# Side-chain replacements in a minibinder for a Cytophagales response regulator

The target is a response regulator from Cytophagales, or possibly one domain of it.

Target sequence: MDKKSVLVVDDERDICMILSAMLEKKGFDVSVAYSHETAEKIIDEIKNKSIAFIDINLPDGDGYSLATRLKKKSNDAIVYLISARETPEDSDLKQSMADGFISKPFSKKEIFEAINNEEL

Starting binder: NEEEEEEEEEESGRRPNKALLKLVMYILDYLEDDPTVNFFLFKFLSKKEAEMVKKVEGMSEEEKEEYAKEIVRKYRQALREFRFVLEEKRRQ

The two are predicted to dock like this:
Amino acid sequence: MDKKSVLVVDDERDICMILSAMLEKKGFDVSVAYSHETAEKIIDEIKNKSIAFIDINLPDGDGYSLATRLKKKSNDAIVYLISARETPEDSDLKQSMADGFISKPFSKKEIFEAINNEEL
Amino acid sequence: NEEEEEEEEEESGRRPNKALLKLVMYILDYLEDDPTVNFFLFKFLSKKEAEMVKKVEGMSEEEKEEYAKEIVRKYRQALREFRFVLEEKRRQ
Repeated sequence: MDKKSVLVVDDERDICMILSAMLEKKGFDVSVAYSHETAEKIIDEIKNKSIAFIDINLPDGDGYSLATRLKKKSNDAIVYLISARETPEDSDLKQSMADGFISKPFSKKEIFEAINNEEL
Repeated sequence: NEEEEEEEEEESGRRPNKALLKLVMYILDYLEDDPTVNFFLFKFLSKKEAEMVKKVEGMSEEEKEEYAKEIVRKYRQALREFRFVLEEKRRQ
């Protein structure tokens, strides 16, 4: 039985650890990137429908561009942007093609609802 | 071999340590779903990542679960002590 794939992009190791634990407990195969550059490499290798949680503020780039990159690579990919500082403007979300936004700090409930709300 | 591949992925930053991840799964089972409080705990554990990995790598799943319960219990105790200090200052 093939596991569903999730990509987590955040330069904060505690965030990646928490998300990986939540998502692996739900049966997902989780890939982690701590930088924009590493995330680009993982995205370019994606072959199946995937879900991604991407921090907007990365040390070497912004998460909006990663969301766009993933959506262009896999049109049916589901992308949630994550931020601690500011709610994205509607225009930035639309241009990125992201499906939604989650504020830090986030709960298990918010992450599980994001996964369950995606089309089956 | 599979063990060497997993270590390479952890060093490259592509995957958190597998044993530590299992510990975090157990911790999440015993914590209330309060994101503000939980983020402080996980930030603290992340700062001790290398120490935590060394501690849990030899543990059975049962030992990891018991250790997770201990971590949660100590964290709850620390929160109670912190709340007490804040209330004492407010009364003054």

Every structure and binding outcome described here is computed rather than measured.

## E49K

Binder Glu49 forms a salt bridge with target Arg13. What happens when its charge is reversed?

The replacement is predicted to diminish binding, so the starting design remains the running best. Lys49 pairs with target Asp14 instead, which appears to be a poor exchange, although contacts also change elsewhere.

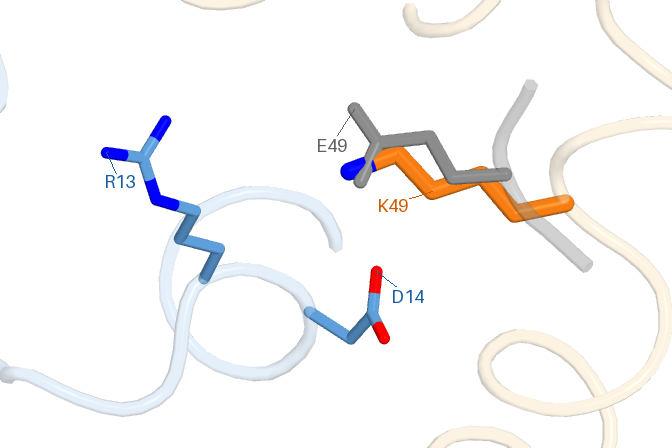
E49K beside target Arg13 and Asp14, with the old side chain gray, the new one orange and target residues blue. Each close-up shows one of several predicted models, with close polar atoms joined by dashes; a bond that most other predictions lack is treated as absent in the text.

## M25E

Binder Met25 rests against target Ala21 and Glu24. Can an acid take its place?

Glutamate is predicted to be tolerated, with no gain, and is not kept. It touches target Ala21 and Lys25, and the latter's positive charge may offset repulsion from nearby target Glu24.

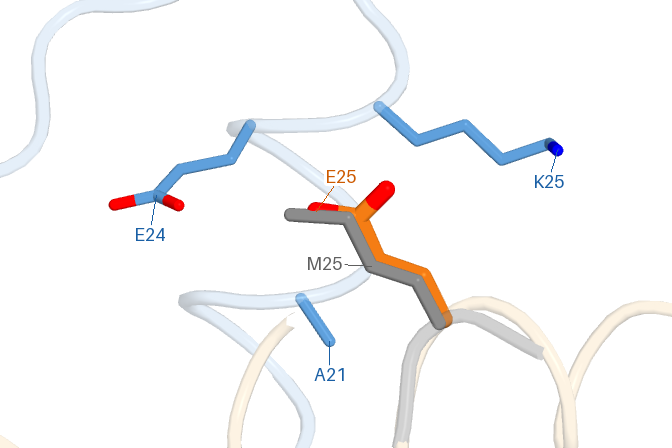
M25E with target Ala21, Glu24 and Lys25.

## R14Y, L31M, K43H and E49R

Binder Arg14 shares a backbone hydrogen bond with target Val32, Leu31 grazes target Lys108, and Lys43 and Glu49 pair with target Asp14 and Arg13, respectively. What does replacing all four do?

This candidate is predicted to be damaging. Tyr14 lies against target Thr38 and Ile42 without the backbone bond, His43 hydrogen-bonds to target Asp14, and Arg49 approaches target Arg13. Lost salt bridges and repulsion between the arginines may both contribute.

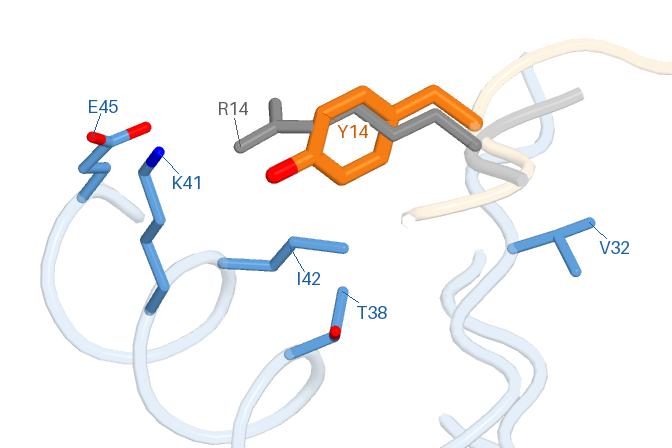
R14Y with target Val32, Thr38 and Ile42.

## L31W

Binder Leu31, in a loop, hardly reaches target Lys108. How does a bulkier side chain fare?

Tryptophan is predicted to diminish binding sharply. It makes no firmer contact, while binder Arg15 and Phe39 lose some of theirs. The ring may disturb the loop, but the contacts do not clearly explain so large an effect.

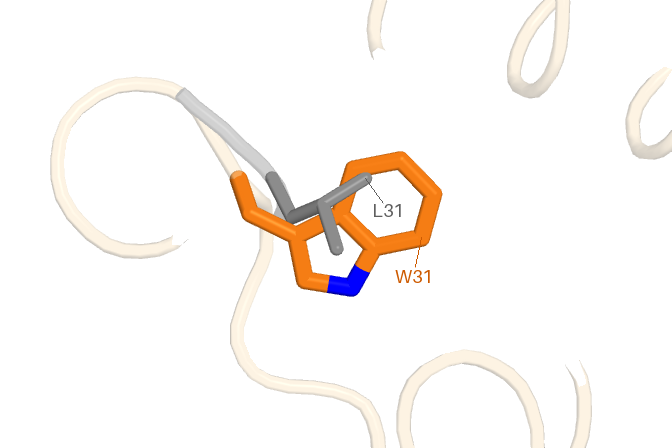
L31W, with no target residue near enough to draw.

## L21F, F39I, K43S and E49F

Binder Leu21 covers target Ser20, Ala21 and Glu24, while Phe39 meets target Ile15, Ile18, Pro105 and Phe106. What if both change, along with the salt-bridging Lys43 and Glu49?

The combination is predicted to be severely damaging, and no reliable binding arrangement emerges. Removing two charged partners is a plausible cause, but the replacements cannot be separated.

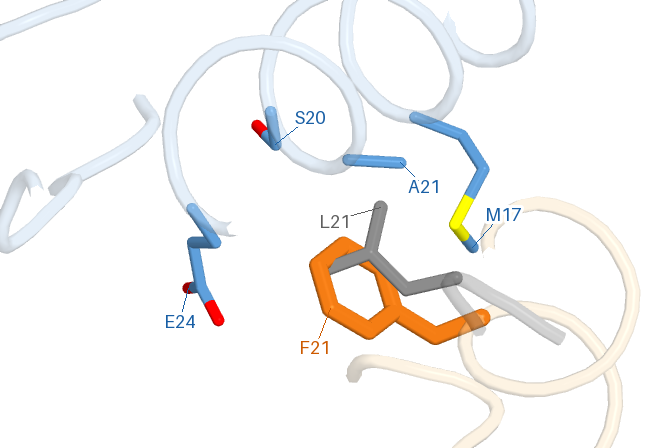
L21F with target Ser20, Ala21 and Glu24.

## M25K

Binder Met25 still lies on target Ala21 and Glu24. Does a positive charge there make a difference?

Predicted binding is essentially unchanged, and methionine stays. The lysine keeps both contacts, reaches target Lys25 and forms a salt bridge with target Glu24. Such a pair may do little more than repay the cost of shedding water.

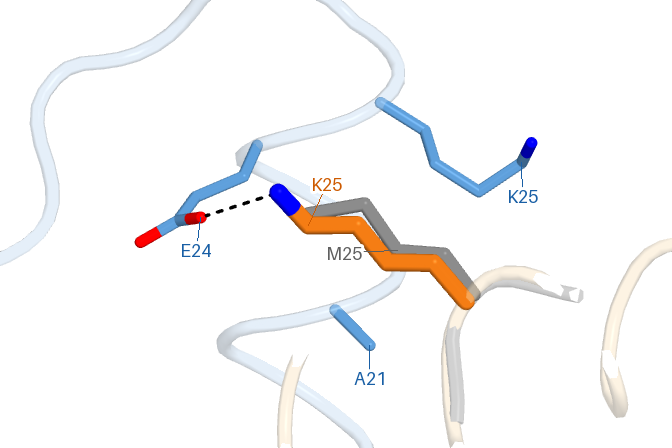
M25K with target Ala21, Glu24 and Lys25.

## F39Q

Binder Phe39, in the third helix, sits on the hydrophobic patch of target Ile15, Ile18, Pro105 and Phe106. What follows from making it polar?

Glutamine is predicted to boost binding, and this candidate becomes the running best. Of those contacts, Gln39 keeps only target Pro105, so they do not explain the gain. Perhaps the rigid ring fits less comfortably than its many neighbours suggest.

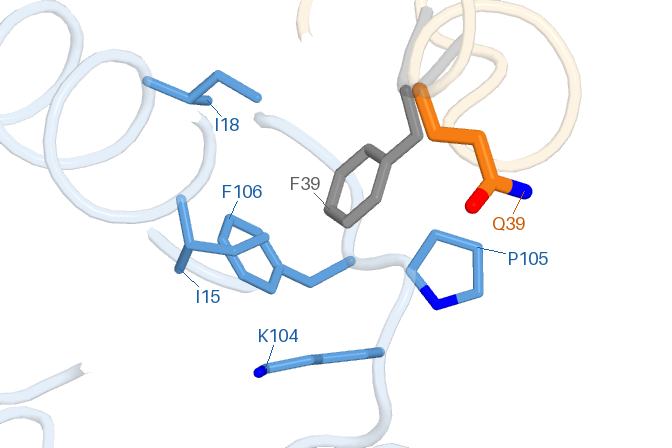
F39Q with target Ile15, Ile18, Pro105 and Phe106.

## L28I, F42N, K43V and E49R

Binder Leu28 now touches target Met22 and hydrogen-bonds through its backbone to target Lys108. Phe42 covers target Met17 and Ile18, Lys43 pairs with target Glu12 and Asp14, and Glu49 with target Arg13. How does replacing these four work out?

The set is predicted to diminish binding. Ile28 moves to target Ile18 and Lys108 without the hydrogen bond, Asn42 meets target Ile15, Val43 has no lasting partner, and Arg49 pairs with target Asp14. The new contacts probably fail to replace the lost packing and salt bridges.

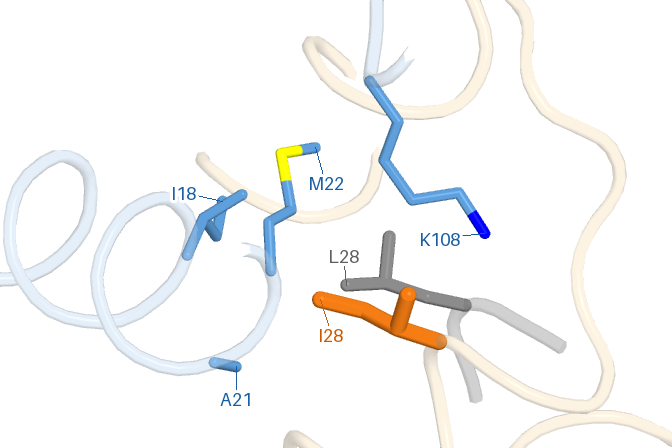
L28I with target Ile18, Met22 and Lys108.

## E49R

What does arginine do on its own in place of binder Glu49, the partner of target Arg13?

It is predicted to be damaging. Arg49 pairs with target Asp14 but sits near target Arg13, and the binder shifts, separating its Lys43 and Ser46 from that aspartate. As with lysine, a positive charge seems ill suited here.

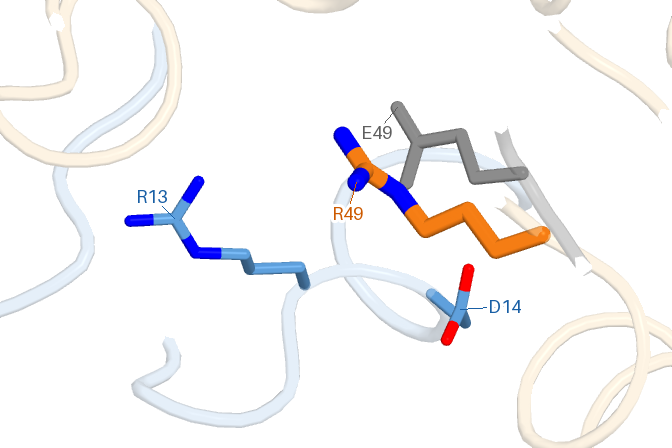
E49R with target Arg13 and Asp14.

## M25K alongside Gln39

In the running best, Met25 touches target Ala21, Glu24 and Lys25. Does lysine behave differently in this setting?

Again it is predicted to be tolerated and is not adopted. It retains those neighbours and adds the salt bridge to target Glu24, suggesting that charge matters little at this position.

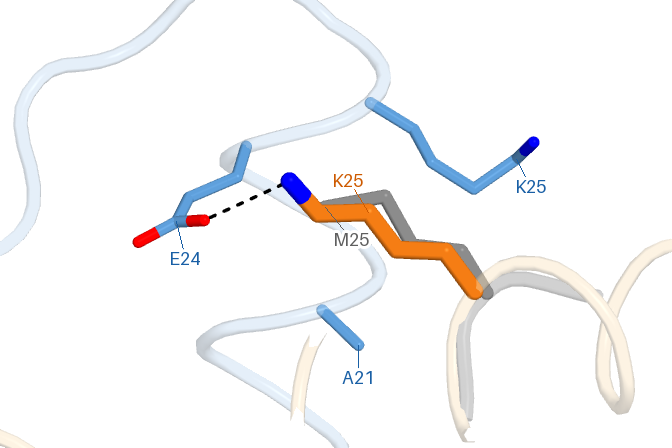
M25K beside target Ala21, Glu24 and Lys25.

## P16I, V24A, N38M and K43R

Binder Pro16 only skims the target around Met17 and Val32, Val24 touches target Met17 and Ala21, Asn38 has no stable contact, and Lys43 pairs with target Glu12 and Asp14. What comes of changing them together?

This candidate is predicted to be advantageous and becomes the running best. Ile16 settles on target Met17 and Val32, Met38 reaches target Met22 and Ser107, Arg43 holds target Asp14, and Ala24 largely withdraws. Binder Arg14 also gains contacts with target Val32, Ile42 and Glu45. Added hydrophobic packing is a likely reason, though no single replacement can take the credit.

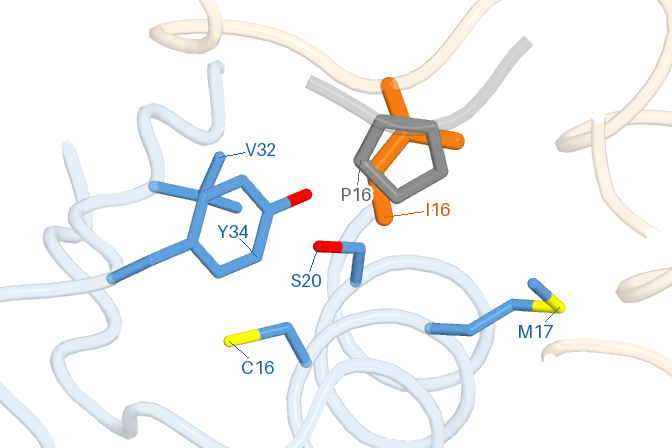
P16I with target Cys16, Met17, Ser20, Val32 and Tyr34.

## T36E

Binder Thr36 just brushes target Pro105. Would glutamate change anything?

The replacement is predicted to be neutral and is not carried forward. Glu36 stays equally peripheral, which probably explains the indifference.

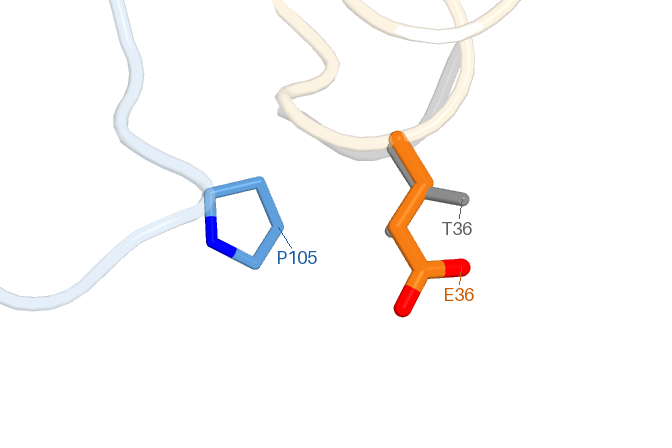
T36E with target Pro105.

## R14G, D29A, M38A and Q39L

Binder Arg14 engages target Val32, Ile42 and Glu45, Asp29 pairs with target Lys25, Met38 meets target Met22 and Ser107, and Gln39 now touches target Ile15. What if the first three shrink and the fourth turns hydrophobic?

Binding is predicted to diminish greatly, and the binder cannot be placed with confidence. Stripping out salt bridges and packing together may be responsible, with glycine perhaps loosening the loop.

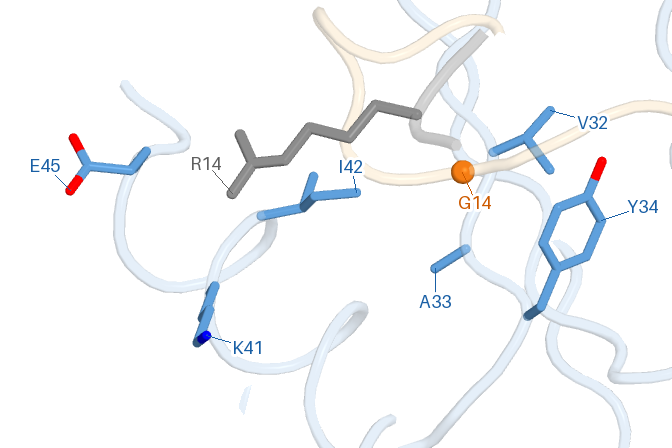
R14G with target Val32, Ile42 and Glu45.

## A24E, L28F, T36I and E49D

Binder Ala24 and Thr36 make only glancing contacts, Leu28 fits against target Ala21 and Met22, and Glu49 pairs with target Arg13. How do these replacements fare?

Together they are predicted to be highly damaging. Asp49 keeps the salt bridge and Ile36 stays peripheral, but Glu24 presses a charge against target Met17, and Phe28 loses the backbone bond to target Lys108. Either of those changes could be costly.

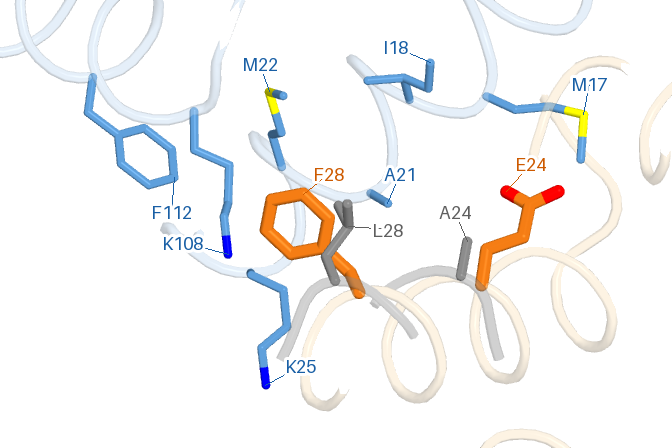
L28F and A24E with target Met17, Ala21, Met22 and Lys108.

## A24L, M25G, F42N and E49Q

Binder Ala24 grazes target Met17 and Ala21, Met25 lies across target Ala21, Glu24 and Lys25, Phe42 covers target Met17 and Ile18, and Glu49 holds target Arg13. What is the effect of exchanging all four?

A steep drop in binding is predicted. Leu24 packs more closely, but Gly25 scarcely makes contact, Asn42 turns to target Asp14, and Gln49 trades its salt bridge for target Met17. Lost aromatic packing, lost charge and a glycine within a helix are all possible causes.

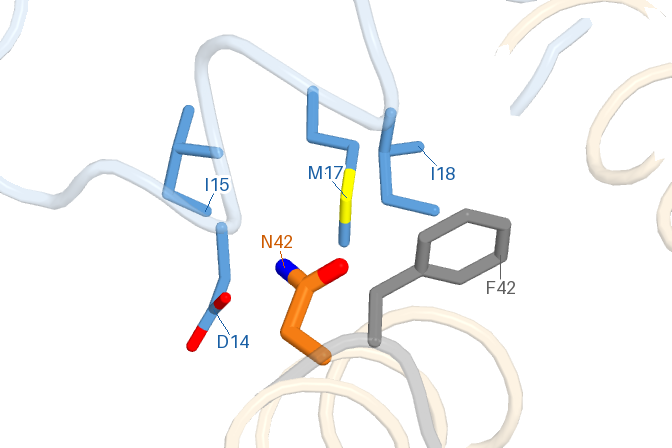
F42N with target Asp14, Met17 and Ile18.

## M25E, L28I, Q39I and S46Y

Binder Met25 and Leu28 share target Ala21, Gln39 touches target Ile15, and Ser46 sits against target Arg13 and Asp14. Where do these replacements lead?

They are predicted to be strongly damaging. Glu25 nears target Glu24, Ile28 leaves target Ala21 and Met22, Ile39 adds target Pro105, and Tyr46 loses both of serine's contacts. Since M25E alone is tolerated in the starting design, suspicion falls mainly on the others.

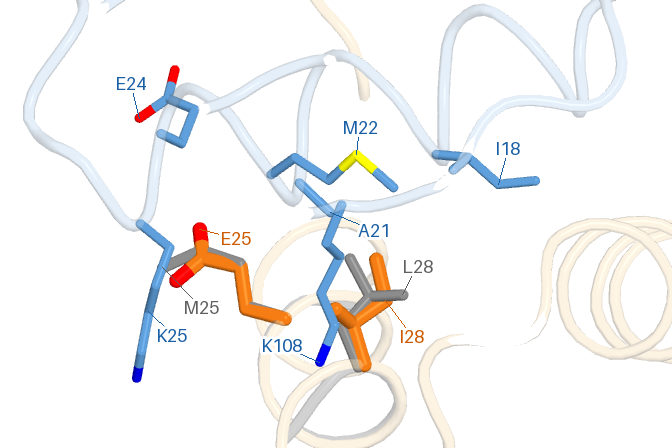
L28I and M25E with target Ile18, Ala21, Met22, Glu24 and Lys108.

## R14I, L31W, F42I and R43D

Binder Arg14 and Arg43 pair with target Glu45 and Asp14, respectively, Leu31 skims target Lys108, and Phe42 rests on target Met17 and Ile18. What happens when all are replaced?

The candidate is predicted to diminish binding drastically, leaving no dependable model of the complex. L31W, already damaging alone, may contribute, and Asp43 could repel target Asp14.

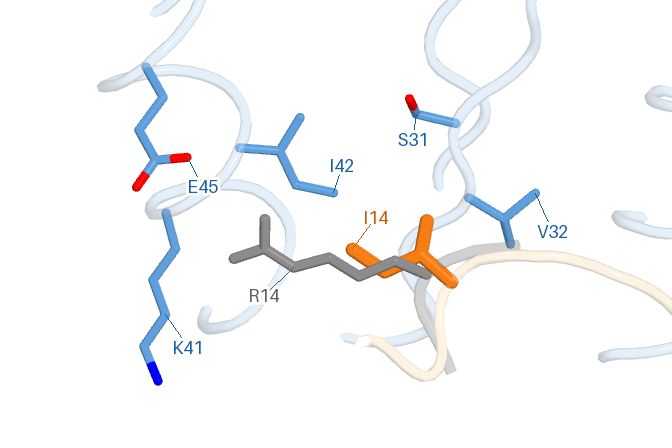
R14I with target Val32, Ile42 and Glu45.

## E49R alongside Arg43

Binder Glu49 still pairs with target Arg13. Can the present running best accommodate arginine there?

This time the replacement is predicted to be severely damaging, and the binder's placement becomes uncertain. With nothing else changed, turning attraction to target Arg13 into repulsion is the likely cause.

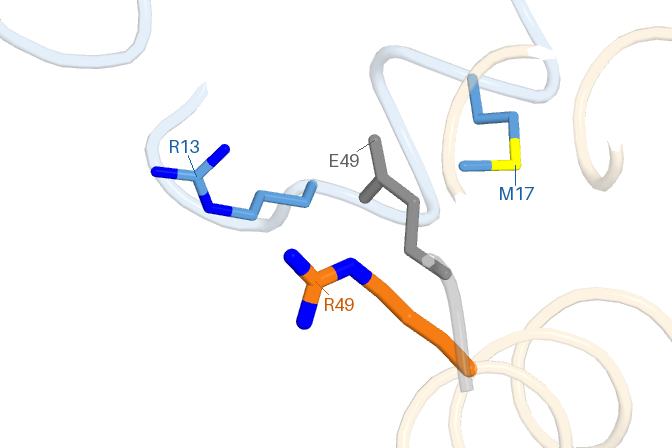
E49R with target Arg13 and Met17.

## L31I, Q39R, S46K and E49R

Binder Leu31 brushes target Lys108, Gln39 meets target Ile15, and Ser46 and Glu49 both contact target Arg13. What does a much more positive third helix do, together with isoleucine in the loop?

It is predicted to diminish binding greatly, with no trustworthy arrangement to inspect. E49R alone could account for this, so the other replacements cannot be judged.

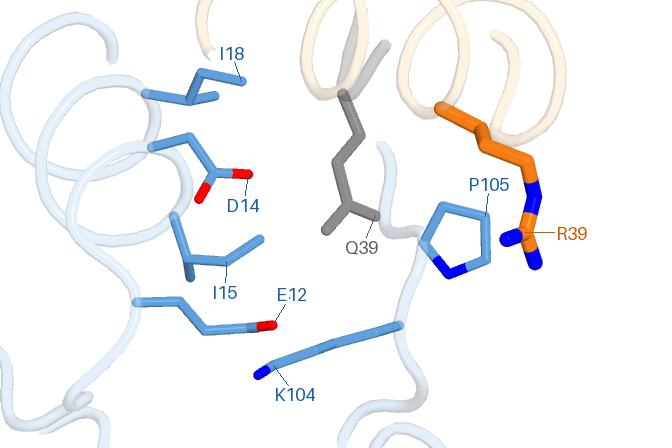
Q39R with target Asp14, Ile15, Ile18 and Pro105.

## The resulting design

The best design overall carries F39Q together with P16I, V24A, N38M and K43R. It is predicted to bind better than the start, through a confidently modelled interface.

Final binder: NEEEEEEEEEESGRRINKALLKLAMYILDYLEDDPTVMQFLFRFLSKKEAEMVKKVEGMSEEEKEEYAKEIVRKYRQALREFRFVLEEKRRQ

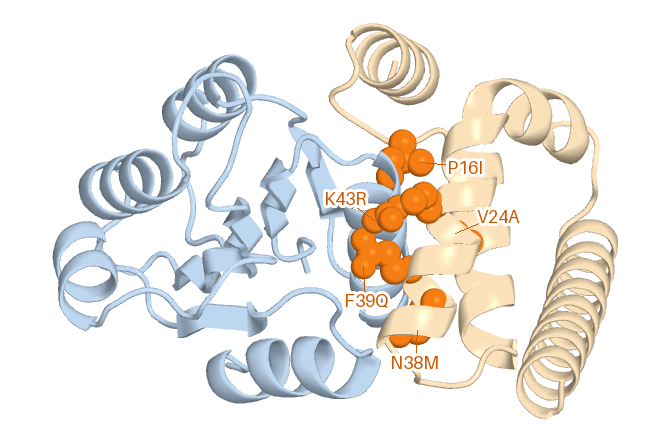
The final complex, with the target pale blue, the binder pale orange and side chains that differ from the start as orange spheres.

## What this target wants

The predictions favor a hydrophobic centre with matched charges around it. Binder Ile16, Leu21, Leu28, Met38 and Phe42 cover the target helix bearing Met17, Ile18, Ala21 and Met22, while binder Asp33 and Pro35 hold the target stretch from Pro105 to Lys109.

The clearest charge preference is for binder Glu49 opposite target Arg13. Binder Arg14, Arg15, Asp29 and Arg43 complement target Glu45, Asp29, Lys25 and Asp14, respectively, though none is tested alone. Glutamine is favored over phenylalanine at binder position 39, while position 25 accepts either charge and position 36 accepts glutamate.

The predictions argue directly against a positive residue at binder position 49 and tryptophan at 31. Less certainly, because the evidence comes from combined replacements, they favor keeping the binder's Arg14, leucine at 28, an aromatic ring at 42, a positive charge at 43 and a small side chain at 46.